# Mutating a minibinder against a Clostridium ImmA/IrrE peptidase

The target is an ImmA/IrrE family metallo-endopeptidase from Clostridium.

Target sequence: MSNLMTYEDLLVYAQNKGLNIKEKKLKFNFKGLYKNSRILINSDIDTDIERKCILIEEIGHHETSFGNIIDYNNLNSKKQELRARRWANEKLIEIKDLICAYNYGVKNKYELADFLGVTEEFLNDTIINYRKKYGICYQIESYLIYFEPNLGILKLV

Starting binder: MSAKKVEASFFFGDGEANKFIEKVIEKAIKDIEKLEKELGKDVTIAEAIKIYKKEFEEERKANQ

Predicted starting complex, target first:
């Protein structure tokens, strides 16, 4: 999924998948909620970039939910949350996007998040996810990408 | 495979925090041909980094 999608584009995408999305003030500072193909996005969120990041995570719950929920305790609920977040991270930010940002000339994490069209929090979660997936580094073609202690990209010759 | 060189590098964050990974990278680039000979197969820089990082971490524990 392209990181060039706006929040509006993502809403259309989700609706075509059969999801009902509404913006509504939510209690206890919840940013988003998902249940039975319905998504709520907190109307107190200030930016479409943040709304997009919240929305893709809620879509992630839909995409990574199985039809029946095995009888769970609180630990299984945490695993479901992590699966949805991993799906969302990888849908908005692919490895090729990090390479594109490097070649574009971004110089810091703020510029990287801006280039990718995501919040810094979402970017940080994505880096953590890729660290878990690939380990401390990943090599593709002539590029070496590090995920720990900080994101780094090297061009190998 | 010839020794690989870094054409350009780009790190976010504090240079102090990056010192350990930079040391591991230098070791991997310097010694990758030796490692390939020892293992009897081709090794990517990423694979070498993972091996040498583990060795540095084990060495640190043994010295404590």

All structures and binding changes described here are computed by a model that assesses predicted interfaces; none is measured.

## 1. F10L/G13A/K50Q

F10, on the binder's strand, rests against target Y102, V106 and K107 and pairs its backbone with I153. Loop residue G13 grazes target N150, while K50 in helix 2 touches target I136 and C137 and hydrogen-bonds to the Y134 backbone.

The variant is predicted to weaken binding. It cannot be placed reliably on the target, so the cause is unclear, and the starting sequence remains the working design.

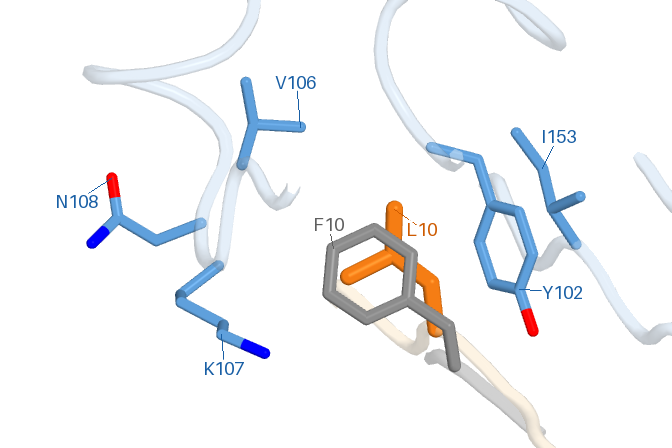
F10L near target Y102, V106 and K107, with the old side chain gray, the new one orange and target residues blue. Only one of the repeated predictions is pictured each time, with dashes for its possible hydrogen bonds; the text follows the consensus of the predictions, so the two can differ.

## 2. I49L

In helix 2 of the binder, I49 lies against target C137 and L144. Swapping it for leucine leaves predicted binding about the same. L49 keeps C137 and trades L144 for I136, plausibly an even exchange between hydrophobic side chains of equal size. The mutation is not kept.

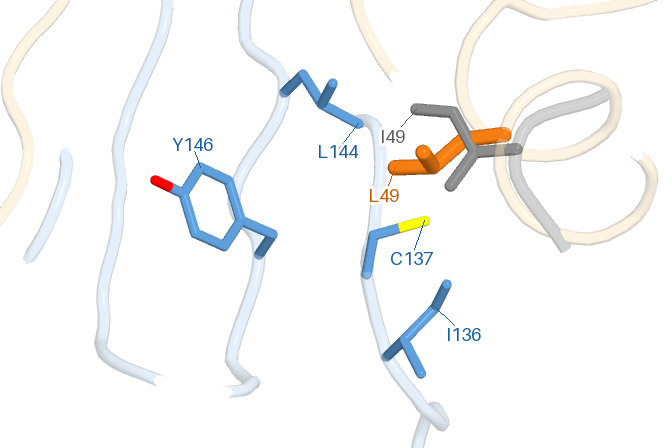
I49L beside target I136, C137 and L144.

## 3. F10N

A small polar amide replaces the binder ring that covers target Y102, V106 and K107. The variant comes out level in the prediction and is set aside. N10 only brushes target L151, G152 and I153, and binder N18 loses its hydrogen bond to target N150. The ring seems to contribute less than its contacts suggest.

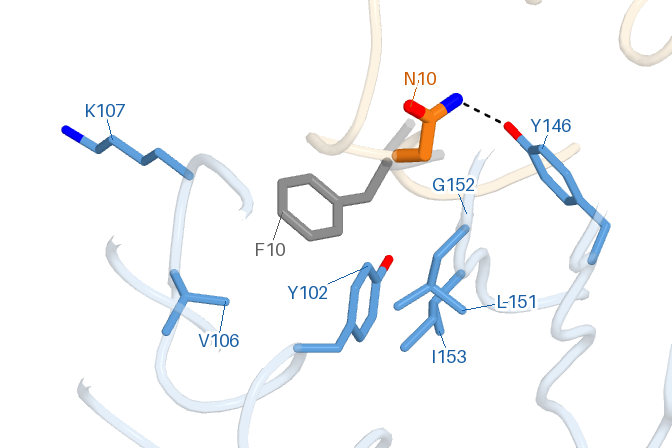
F10N with target Y102, V106, L151 and I153.

## 4. F10N/I49L/Y52F

The two preceding mutations are combined with removal of the hydroxyl from binder Y52, a helix 2 residue with no consistent target contact. Beforehand, F10 faces target Y102, V106 and K107, and I49 faces C137 and L144.

This combination is predicted to strengthen binding and becomes the working design. The binder shifts: N10 hydrogen-bonds to target Y146, L49 meets Q139, S142, Y143 and L156, and F52 settles against target L154 and L156. A purely hydrophobic ring probably suits those leucines. However, Y52F is not tested alone and may depend on its individually neutral partners.

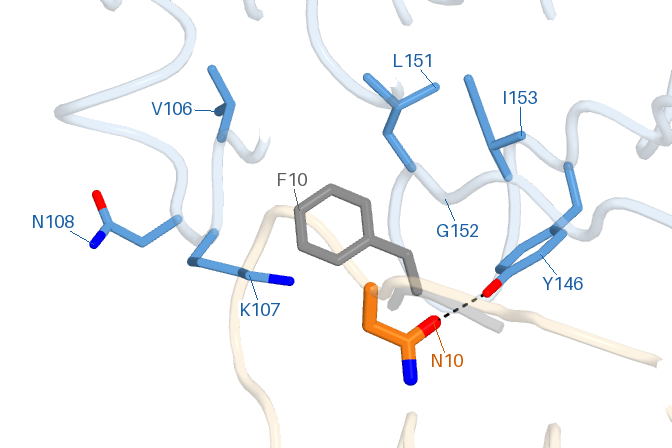
F10N within the triple variant, near target Y146, L151 and I153.

## 5. F11L/F12Y

In the binder's loop, F11 now sits among target Y102, V106, L112, L151 and I153, while F12 touches K109, I127, N150 and L151. Predicted binding hardly changes, so both phenylalanines stay. L11 retains most of the hydrophobic contacts, which may explain the tolerance, and Y12 lies against target K109, L112 and L151 without gaining a hydrogen bond.

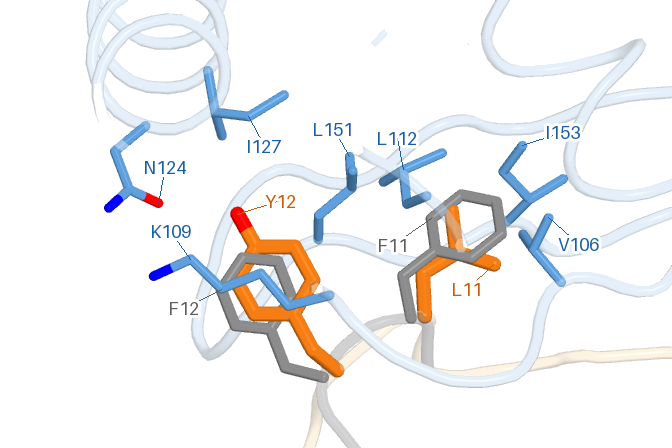
F11L/F12Y among target V106, K109, L112 and L151.

## 6. R60I

Near the end of helix 2, binder R60 forms a salt bridge with target E148 and contacts I136 and P149. With isoleucine here, the variant comes out far behind in the prediction, and no dependable binding arrangement emerges. A short, uncharged side chain cannot replace the salt bridge, a likely reason for the drop. R60 stays.

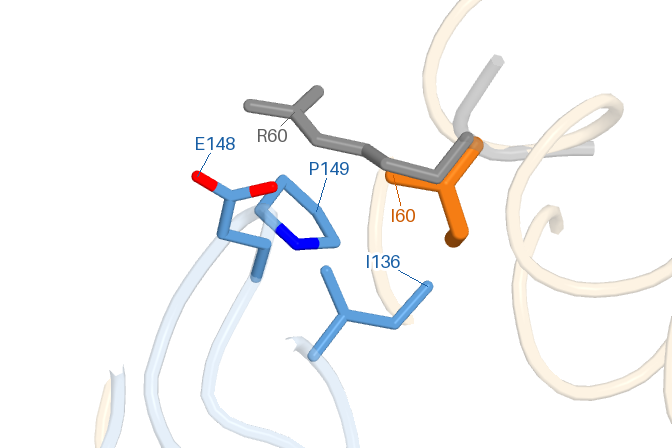
R60I beside target I136, E148 and P149.

## 7. A46S

Binder A46, in helix 2, hydrogen-bonds to target Q139 through its backbone. Serine makes no appreciable difference to predicted binding and is not adopted. The bond persists, as expected for one that does not use the side chain. Binder F12 also gains a backbone hydrogen bond to target N150, without evident benefit.

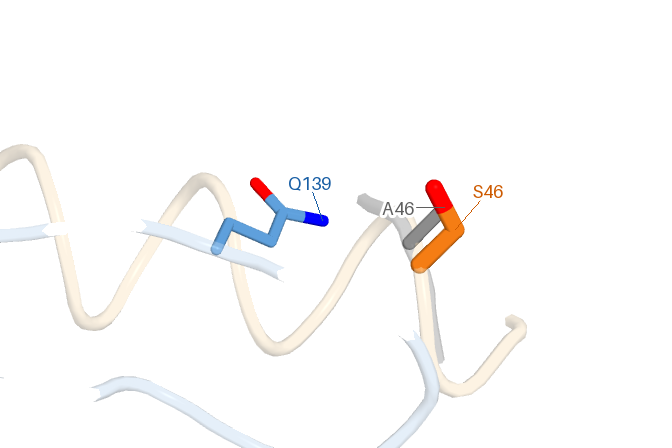
A46S next to target Q139.

## 8. N10Q

Binder N10 touches and hydrogen-bonds to target Y146; glutamine extends its amide by one carbon. The prediction puts the variant level with the working design, which keeps N10. Q10 turns toward target Y102 and K107, bonding to the K107 backbone and pairing with I153. Losses elsewhere, including binder F12 against target I127, may cancel these gains.

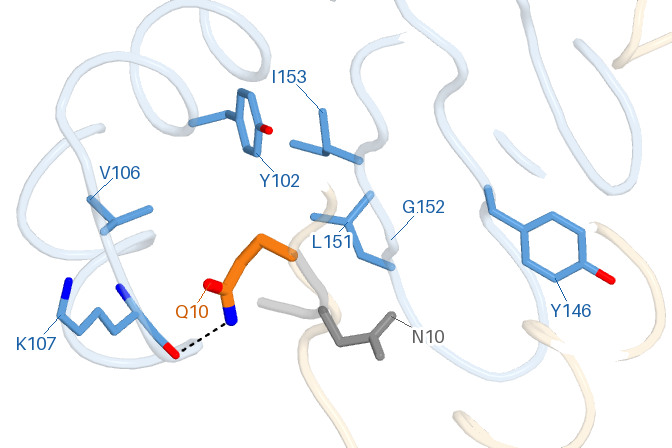
N10Q with target Y102, K107, Y146 and I153.

## 9. K5L/F11T/A17I

Binder K5 pairs its backbone with target V157, F11 occupies the hydrophobic patch around V106, L112, L151 and I153, and A17 in helix 1 skims P149 and N150.

Together these mutations are predicted to weaken binding greatly, and they are discarded. The model finds no convincing placement for the variant. Small, polar threonine looks poorly suited to the patch that F11 covers, though the other mutations could share the blame.

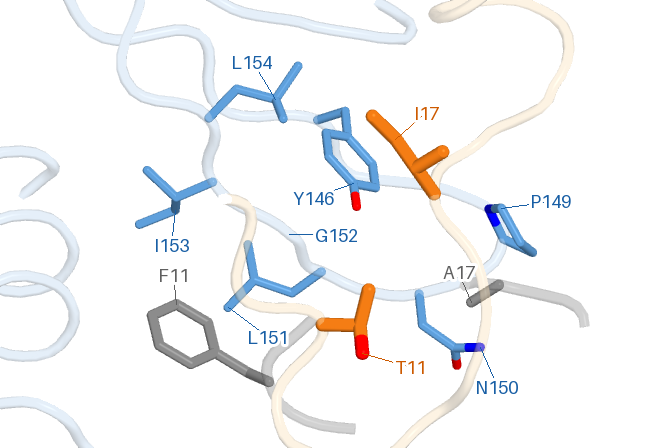
F11T and A17I near target P149, N150, L151 and I153.

## 10. R60Y

Tyrosine takes the place of the binder arginine that pairs with target E148 and touches I136 and P149. The variant comes out behind in the prediction and is dropped. The binder shifts, leaving Y60 without a lasting target contact. Since isoleucine also loses ground here, arginine's charge and reach probably matter more than bulk.

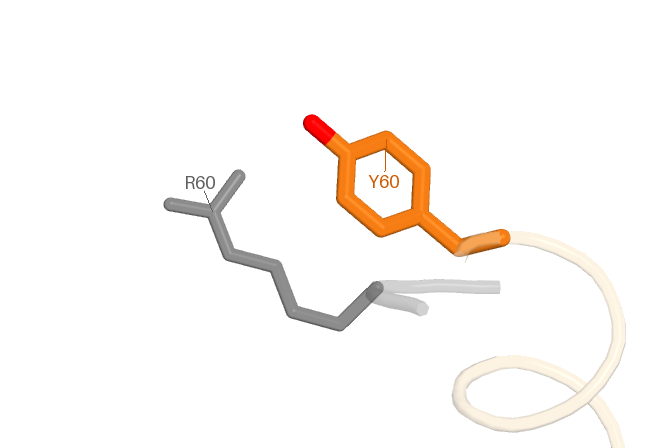
R60Y, with the old binder overlaid on the new pose and no target residue near enough to draw.

## 11. F56Y

This mutation adds a hydroxyl to binder F56, which presses from helix 2 against target I136 and Y146. It is predicted to weaken binding, so F56 remains. Y56 has no stable contact with the target, and binder N10 loses its hold on Y146. The hydroxyl may be costly to bury here without a hydrogen-bonding partner.

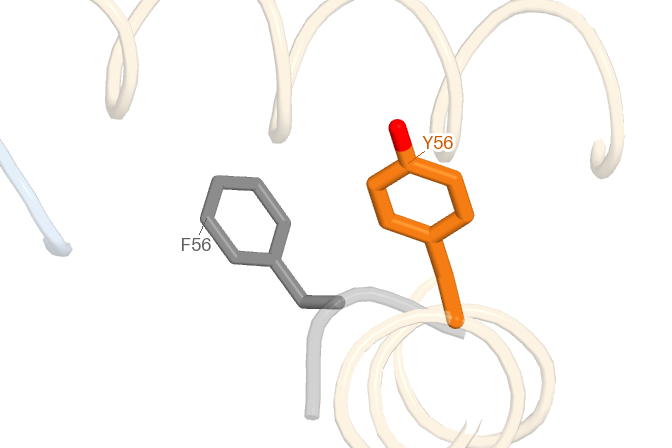
F56Y, with the old binder superposed on the new pose and no target residue within drawing range.

## 12. F12Y/G13A

Binder F12 rests on target K109, I127, N150 and L151, while its loop neighbour G13 makes no regular contact. The pair comes out far ahead in the prediction and enters the working design.

Y12 keeps the ring's contacts and adds a hydrogen bond to target N124, plus a backbone bond to N150. A13 stays clear of the target but may stiffen the loop. Tyrosine brings neither the N124 bond nor a gain alongside F11L in variant 5, so its surroundings appear to matter, and neither mutation can take sole credit.

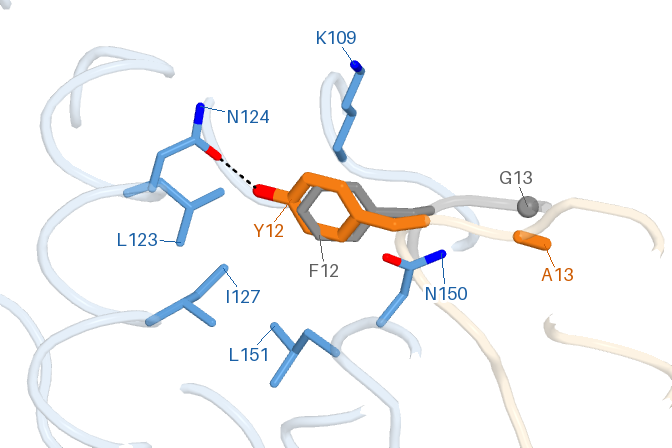
F12Y/G13A near target K109, N124, I127 and N150.

## 13. S9R

On the binder's strand, S9 touches target Y102 and uses its backbone to bond with Y146 and I153. Arginine is predicted to strengthen binding and is carried forward. R9 preserves the Y102 contact and I153 pairing while hydrogen-bonding to the backbone of target Y102 and V106. Its long side chain likely delivers donors to carbonyls that serine cannot reach.

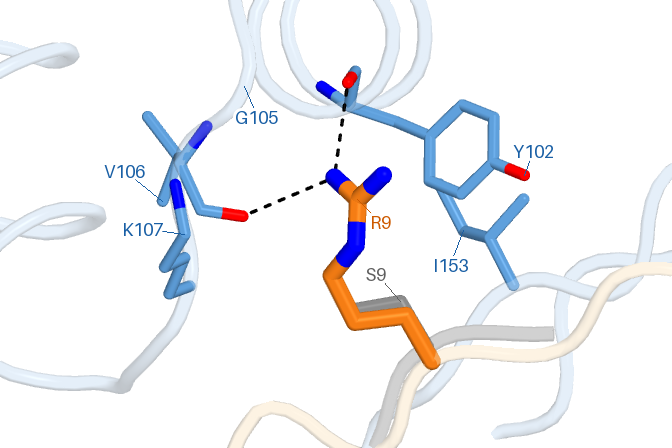
S9R beside target Y102, V106 and I153.

## 14. F20N

Binder F20, in helix 1, leans on target P149. The asparagine variant comes out ahead in the prediction and becomes the working design. N20 has no persistent target contact, but binder I21 now reaches P149, and binder F11 loses touch with target Y102. Removing the ring may let the helix settle differently, although the contacts do not clearly explain the gain.

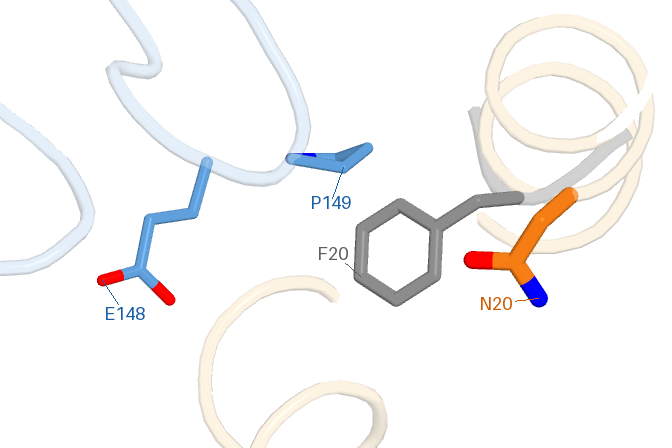
F20N near target E148 and P149.

## 15. K53Q

From helix 2, binder K53 lies along target C137 and L144. Glutamine is predicted to weaken binding sharply, and lysine is retained. With no trustworthy structure for the variant, the reason is tentative: lysine's long carbon stem may cover this nonpolar surface better than a shorter chain ending in an amide.

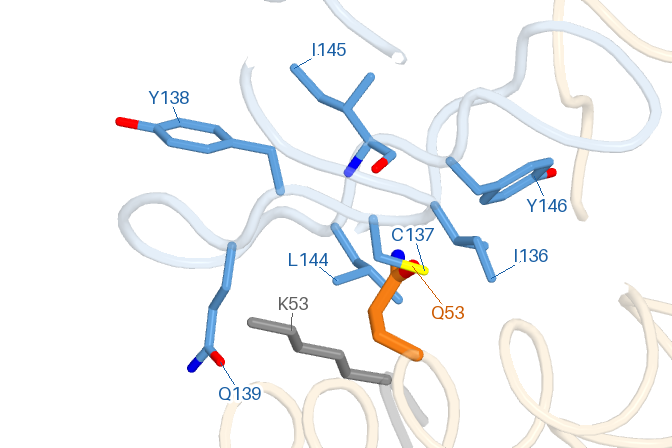
K53Q, with the variant laid onto the earlier design's pose, near target I136, C137 and L144.

## 16. K50A

In the working design, K50 of helix 2 makes only glancing contact with target Q139. Trimming it to alanine leaves predicted binding essentially unchanged, and the mutation is not taken up. A50 likewise just grazes Q139, suggesting that this position, unlike nearby 53, now sits at the margin of the interface.

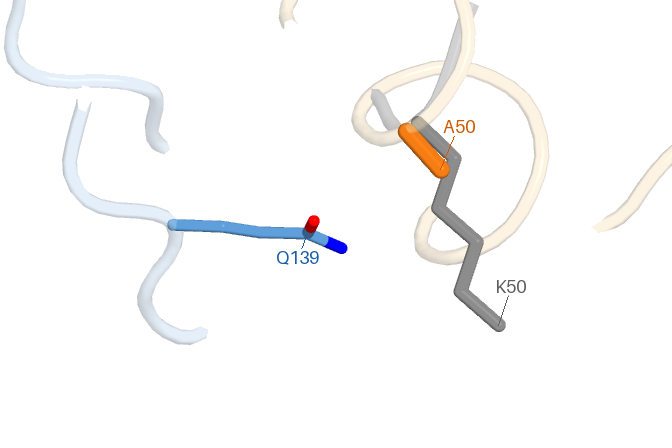
K50A next to target Q139.

## 17. N10V/F11V/L49I

Binder N10 hydrogen-bonds to target Y146, F11 nestles among residues including V106, L112, L151 and I153, and L49 contacts Q139, S142, Y143 and L156.

The variant falls far behind in the prediction and is rejected; its position on the target is uncertain. Valine cannot make a side-chain hydrogen bond at position 10 and offers much less surface at 11, while isoleucine changes the shape at 49. Any of these could contribute.

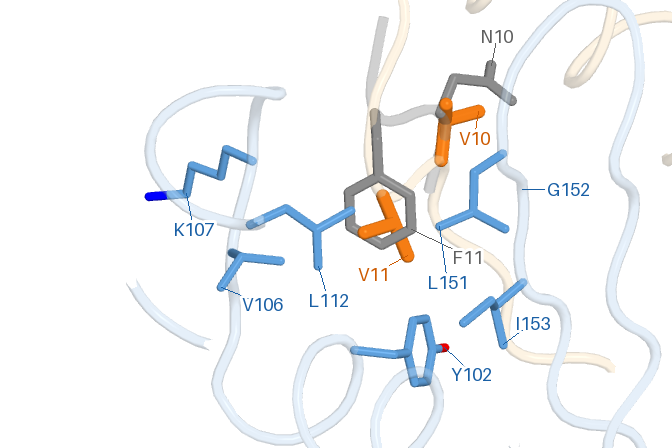
N10V and F11V among target V106, L112, L151 and I153.

## 18. A46T

Threonine introduces a branched, polar side chain at binder A46, whose backbone bonds to target Q139. The result is a near tie in the prediction, so alanine stays. T46 keeps the same bond, as serine does, supporting the idea that the backbone does the work here.

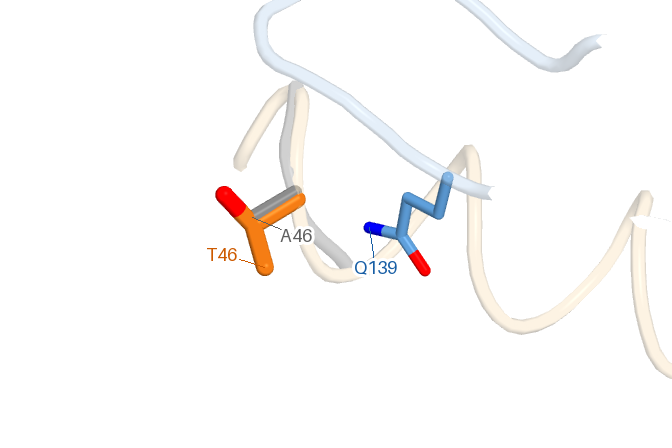
A46T beside target Q139.

## 19. A8E/G15P

A8 on the binder's strand touches target L154, whereas G15 in helix 1 has no sustained target contact. The pair is predicted to weaken binding substantially and is not kept.

E8 still touches L154 and adds a hydrogen bond to target Y146, but binder D14 loses its bond to target N150. Placing a charge beside leucine may be costly, or proline may distort the adjacent loop; the variant does not separate these possibilities.

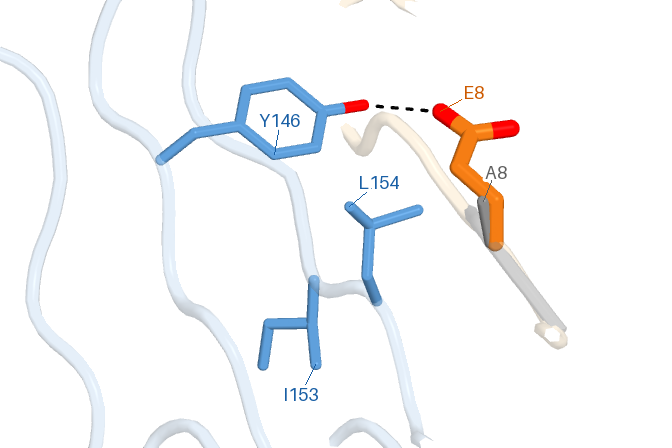
A8E with target Y146, I153 and L154.

## What the predictions favor

The best design is variant 14, which carries S9R/F10N/F12Y/G13A/F20N/I49L/Y52F. It comes out far ahead of the start in the prediction, with a confidently modelled interface.

Final binder: MSAKKVEARNFYADGEANKNIEKVIEKAIKDIEKLEKELGKDVTIAEALKIFKKEFEEERKANQ

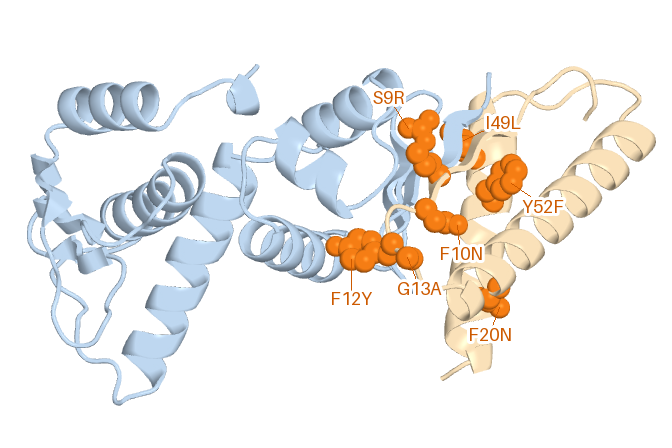
The whole final complex, with the target pale blue, the binder pale orange and side chains that differ from the start as orange spheres.

The predictions favor a binder whose strand and flanking loops pair through the backbone with target L151, I153, K155 and V157. Along this stretch, binder position 9 suits a long donor that reaches the target backbone at Y102 and V106, and position 10 accepts either asparagine or glutamine. Position 11 suits a sizeable hydrophobe, phenylalanine or leucine, against target L112, L151 and I153. Tyrosine at 12, bonding to target N124, is favored in company with F11 and A13.

On helix 2, the preferred arrangement places binder L49 and F52 around target L156, K53 and F56 against C137 and L144, and R60 in a salt bridge with E148. Binder positions 46 and 50 tolerate the single substitutions tried, and position 20 in helix 1 does better with asparagine than with phenylalanine.

The predictions argue against replacing binder R60 with an uncharged residue, exchanging K53 for glutamine, or adding a hydroxyl to F56. Small branched residues at 11, glutamate at 8 and proline at 15 also warrant caution, though each appears only in combination with other mutations.